Student: An arginine stands out beside a cluster of glutamates at this site on a Methylobacterium DUF6894 domain-containing protein.

The target sequence is: MPRYFFDVHDGGPEFDDTGTELAGPDESYAKARSLLPDIAREEIPRNGDHRTFTVLVKDENGQPVYSATLTYAGIRLQR

The starting nanobody is: EVQLVESGGGLVQPGRSLTLSCAASGSLFFLYEMGWYRQAPGKQRELVAAIVRRRIDYADSVKGRFTISRDNAKNSIYLQMNSLRPEDTALYYCARPQSLVSPDLYWGQGTQVTVSS

How should I judge its mutations?

Tutor: Every structure and binding effect here is computed, so treat each as a plausible guess rather than a measurement. Mutations are always in the binder, and numbering runs sequentially along each chain.

Student: What does valine in place of Glu33 do?

Tutor: Glu33, in CDR1, forms a salt bridge with target Arg46. The mutation is predicted to weaken binding. No reliable pose emerges, plausibly because valine cannot pair with that charge.

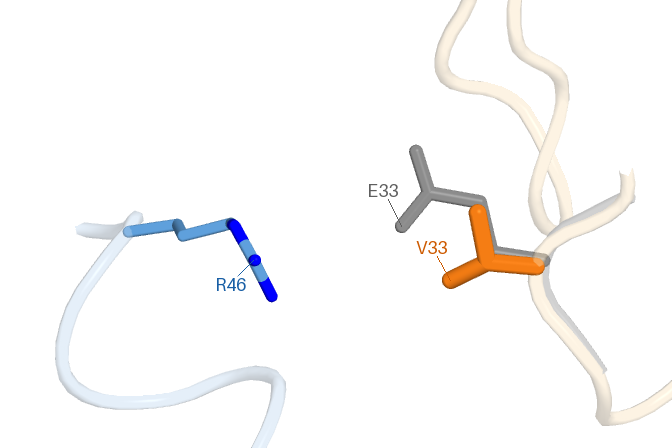
Valine in place of Glu33 near target Arg46, with the old side chain gray, the new one orange and target residues blue. Throughout, dashed lines are the polar contacts of just the one model drawn; the text goes by what most predictions agree on, which may be fewer bonds.

Student: And valine in place of Phe30?

Tutor: This CDR1 ring rests against target Val8, Glu14 and Asp16. The candidate ranks lower. Its placement is uncertain, leaving the cause unclear.

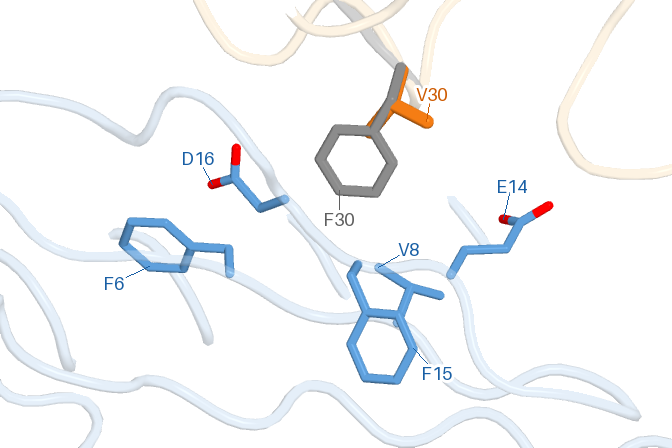
Valine in place of Phe30, laid onto the earlier pose near target Val8, Glu14 and Asp16.

Student: In CDR3, what about leucine in place of Gln98, phenylalanine in place of Leu100 and aspartate in place of Val101?

Tutor: Gln98 has no steady partner, Leu100 touches target Asp38, and Val101 touches Asp38 and Arg41. Computed binding goes down, with no dependable pose. Aspartate may repel Asp38, but any of the mutations could be responsible.

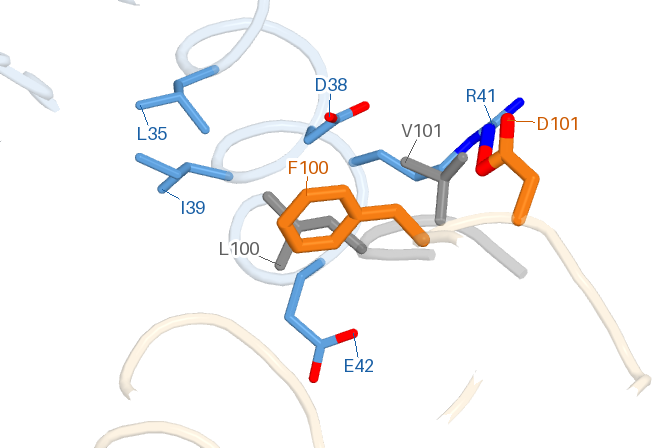
Phenylalanine in place of Leu100 and aspartate in place of Val101, near target Asp38 and Arg41.

Student: How about phenylalanine in place of both Ser27 and Leu31, with tyrosine in place of Arg54?

Tutor: In CDR1, Ser27 meets target Thr20, and Leu31 meets Val8, Leu35 and Ile39. Arg54, in CDR2, grazes target Asp10, Gly12 and Glu14. The combination is predicted to destabilize the complex greatly. Its geometry is unresolved, though the rings may crowd the interface.

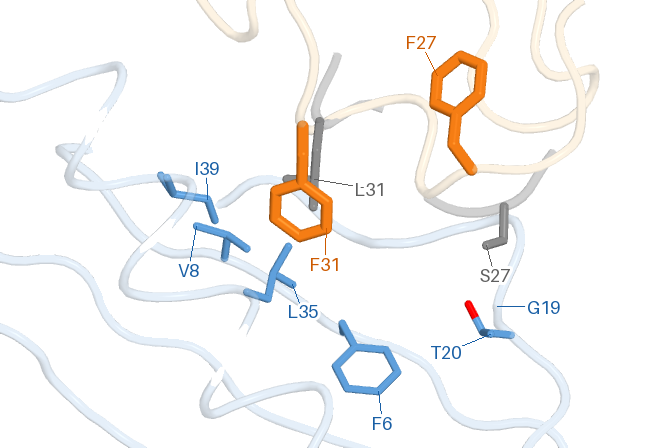
Phenylalanine in place of Leu31 and Ser27, near target Val8, Thr20 and Leu35.

Student: What of lysine in place of Glu33, proline in place of Gln98 and aspartate in place of Pro103?

Tutor: Only Glu33 has a steady target partner, Arg46. These mutations are expected to hurt, and no clear pose results. Lysine might repel Arg46, or the proline changes might reshape CDR3.

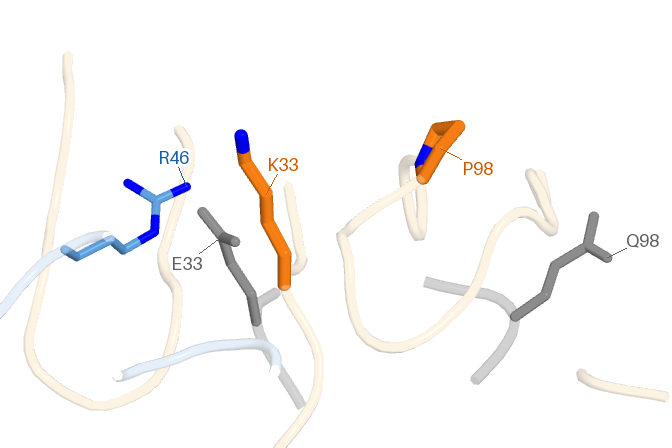
Lysine in place of Glu33 and proline in place of Gln98, with target Arg46.

Student: And glutamate in place of Ser27, valine in place of Leu31 and asparagine in place of Val101?

Tutor: On the target, Ser27 touches Thr20, Leu31 the hydrophobic patch around Leu35, and Val101 Asp38 and Arg41. This candidate ranks higher and becomes the parent sequence, which later mutations build on. Glu27 keeps Thr20, Val31 keeps only Leu35, and Asn101 keeps Arg41.

Elsewhere, binder Arg54 settles against target Gly12 and framework Asn72 hydrogen-bonds to target Glu14, although binder Glu33 nears the like-charged target Glu42. The nanobody may sit differently, but no single mutation can take the credit.

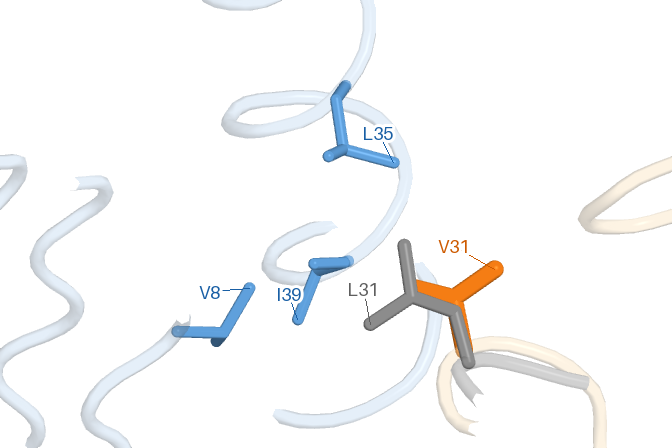
Valine in place of Leu31, near target Val8, Leu35 and Ile39.

Student: What about phenylalanine in place of Leu28, with isoleucine in place of both Arg55 and Leu100?

Tutor: Leu28 contacts target Phe6, and Leu100 target Asp38. Arg55, in CDR2, pairs with target Glu43 and lies against Arg46 despite their like charges. Computed binding goes down sharply, without a trustworthy pose. Losing the salt bridge may contribute.

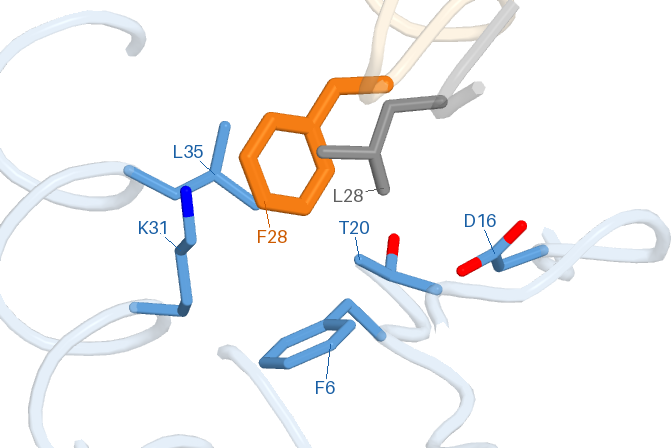
Phenylalanine in place of Leu28, near target Phe6 and Leu35.

Student: What does histidine in place of Arg53 do?

Tutor: Arg53, in CDR2, forms salt bridges with target Asp10 and Glu43 and leans on Glu14. The mutation is predicted to weaken binding. Histidine only brushes those residues, Val8 and Ile39, although binder Asn101 gains a hydrogen bond to target Glu42. The acidic cluster probably favors arginine's reach and charge.

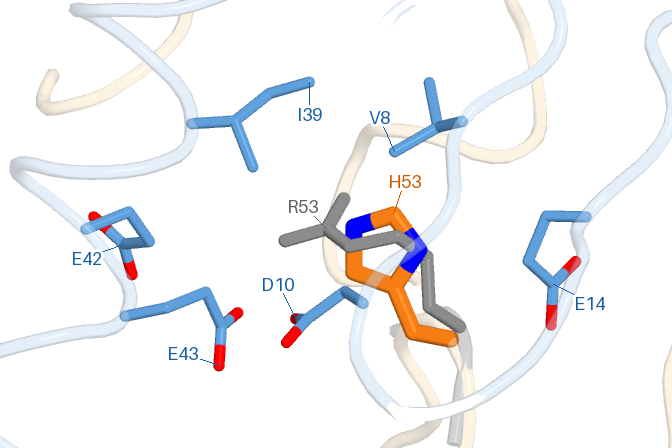
Histidine in place of Arg53, near target Asp10, Glu14 and Glu43.

Student: And tryptophan in place of Arg53, asparagine in place of Arg55 and arginine in place of Asn101?

Tutor: Between them, the original arginines pair with target Asp10 and Glu43, while Asn101 touches target Arg41. The candidate ranks far lower and cannot be placed reliably. Stripping positive charge from CDR2 is a likely cause.

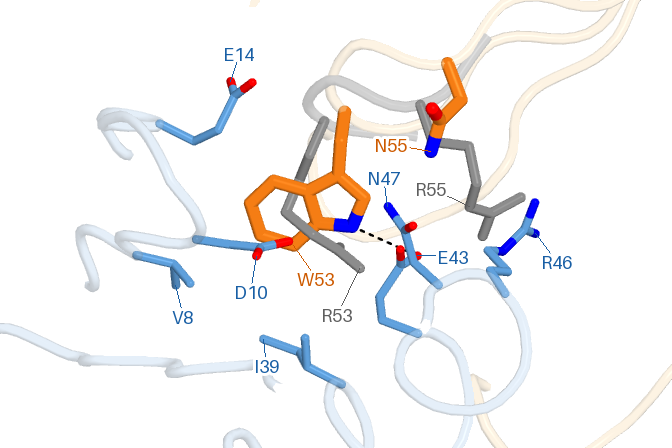
Tryptophan in place of Arg53 and asparagine in place of Arg55, near target Asp10, Glu43 and Arg46.

Student: How about tyrosine in place of Phe30, proline in place of Arg55 and lysine in place of Leu100?

Tutor: On the target, Phe30 covers Val8, Glu14 and Asp16, Arg55 pairs with Glu43, and Leu100 meets Asp38. This set is expected to hurt badly. The pose is uncertain, but proline removes a salt bridge and may distort CDR2.

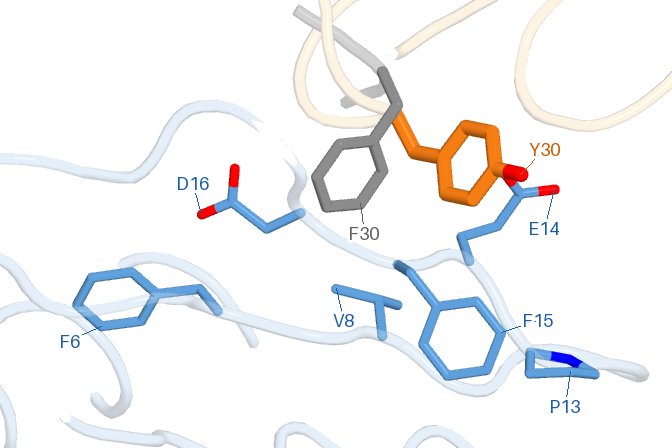
Tyrosine in place of Phe30, laid onto the earlier pose near target Val8, Glu14 and Asp16.

Student: What about aspartate in place of Asn101 alone?

Tutor: Asn101 lies against target Arg41. Computed binding goes down, and no convincing pose appears. Nearby target Asp38 and Glu42 may repel the added charge.

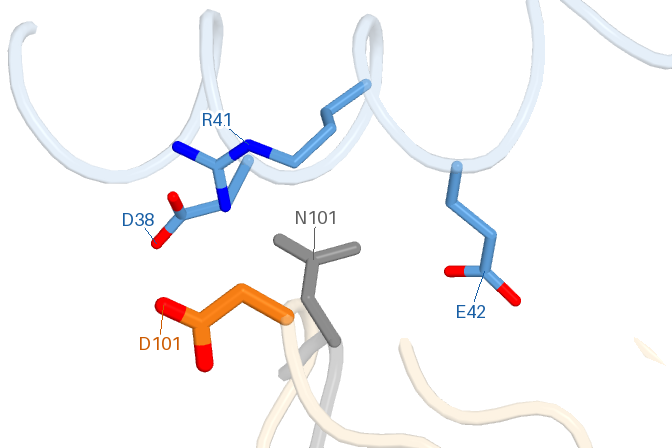
Aspartate in place of Asn101, near target Asp38, Arg41 and Glu42.

Student: What does valine in place of Phe30 do in this parent sequence?

Tutor: The ring still contacts target Val8, Glu14 and Asp16. The mutation is predicted to strengthen binding greatly and joins the parent sequence. Valine keeps Val8 and Glu14, binder Arg53 gains packing against target Val8 and Asp10, and binder Arg54 forms a salt bridge with Glu14.

The smaller side chain may let CDR2 settle closer. Since the same mutation ranks lower in the starting design, its benefit apparently depends on the changes already carried forward.

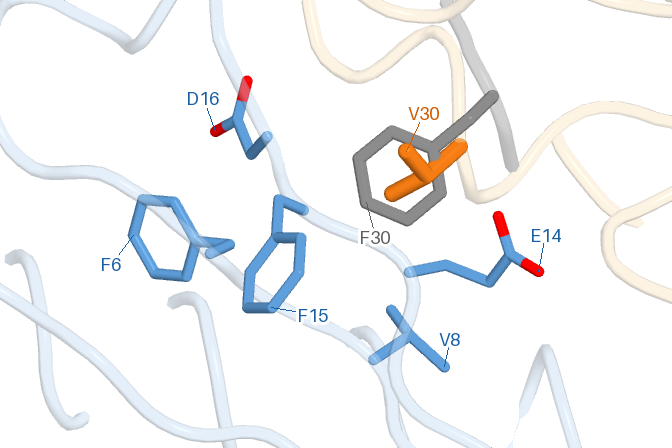
Valine in place of Phe30, near target Val8, Glu14 and Asp16.

Student: And serine in place of Glu27, phenylalanine in place of Val30 and arginine in place of Asn101?

Tutor: On the target, Glu27 touches Thr20 and Val30 touches Val8 and Glu14. Asn101, beside Arg41, now hydrogen-bonds to Glu42 and the Asp38 backbone. The candidate ranks far lower.

Ser27 hydrogen-bonds to Thr20, Phe30 regains Asp16, and Arg101 pairs with Asp38. However, binder Leu28, Arg53 and Ala73 lose their respective contacts with target Leu35, Val8 and Asp17. These losses, with Asn101's hydrogen bonds, may outweigh the gains.

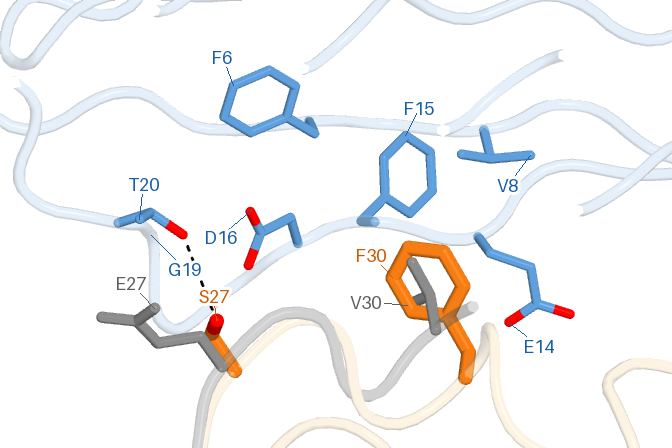
Phenylalanine in place of Val30 and serine in place of Glu27, near target Val8, Glu14 and Thr20.

Student: What about asparagine in place of Val52?

Tutor: Val52, in CDR2, only skims target Glu43. The mutation is predicted to destabilize the complex severely, leaving no credible pose. Contacts don't explain this; valine may support the loop's shape.

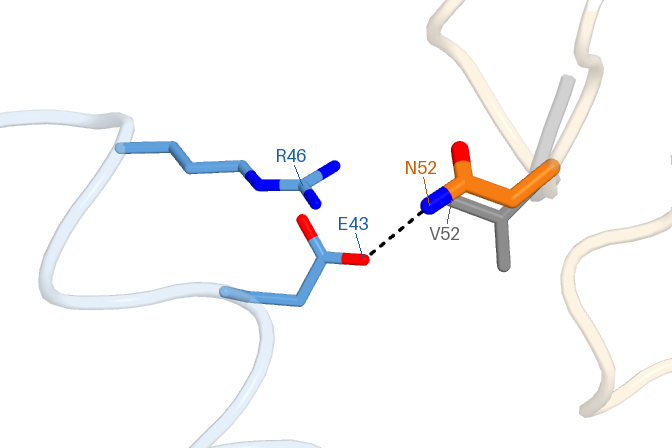
Asparagine in place of Val52, near target Glu43 and Arg46.

Student: And aspartate in place of Asn101, now with Val30 present?

Tutor: Asn101 hydrogen-bonds to the target's Glu42 and Asp38 backbone. Computed binding goes down steeply. Aspartate merely grazes target Arg41, and framework Arg70 loses its salt bridge to target Glu14. Asparagine's amide can donate hydrogen bonds while aspartate's carboxylate cannot, which probably matters beside these acids.

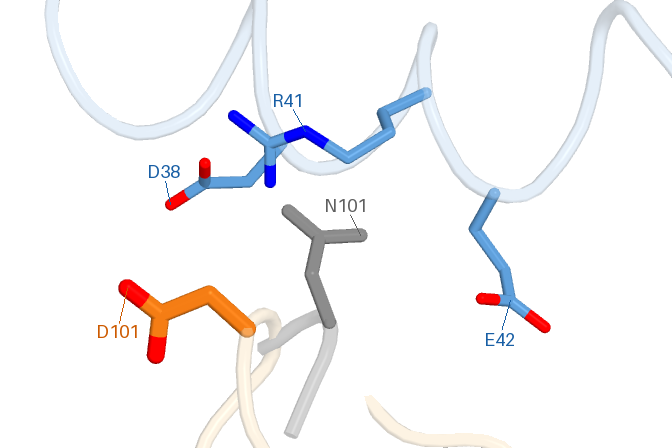
Aspartate in place of Asn101, near target Asp38, Arg41 and Glu42.

Student: What of arginine in place of Val52?

Tutor: Valine has just that light contact with target Glu43. The mutation is expected to hurt greatly. Arg52 presses against the like-charged target Arg46, and binder Arg55 loses its bridge to Glu43. Both replacements suggest that a compact, nonpolar residue keeps CDR2 arranged.

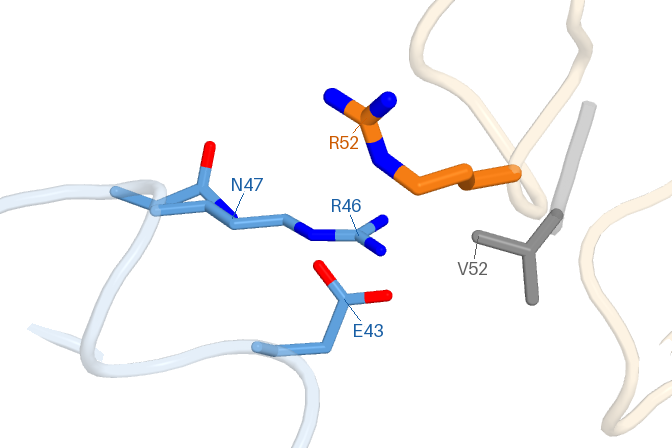
Arginine in place of Val52, near target Glu43 and Arg46.

Student: Which candidate is best overall?

Tutor: The one carrying Glu27, Val30, Val31 and Asn101 ranks far higher than the start, with a confidently predicted interface.

Its sequence is: EVQLVESGGGLVQPGRSLTLSCAASGELFVVYEMGWYRQAPGKQRELVAAIVRRRIDYADSVKGRFTISRDNAKNSIYLQMNSLRPEDTALYYCARPQSLNSPDLYWGQGTQVTVSS

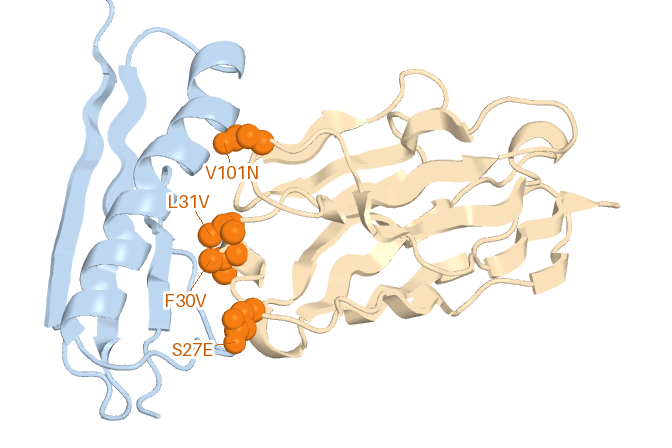
The whole final complex, with the target pale blue, the binder pale orange and side chains that differ from the start as orange spheres.

Student: So what does this target want from a binder?

Tutor: The predictions favor arginines at binder positions 53 to 55, facing target Asp10, Glu14 and Glu43, and Glu33 opposite target Arg46. They favor a neutral hydrogen-bond donor at 101, and valine at 30 when Glu27, Val31 and Asn101 accompany it. Binder Leu28 supplies hydrophobic packing against target Phe6 and Leu35, Leu100 rests on target Asp38, and the framework adds polar contacts to target Glu14, Asp17 and Thr18.

They disfavor aspartate at 101, replacing Glu33 or Arg53, and polar or charged residues at 52. Even on this acidic surface, positive charge appears useful only where it fits.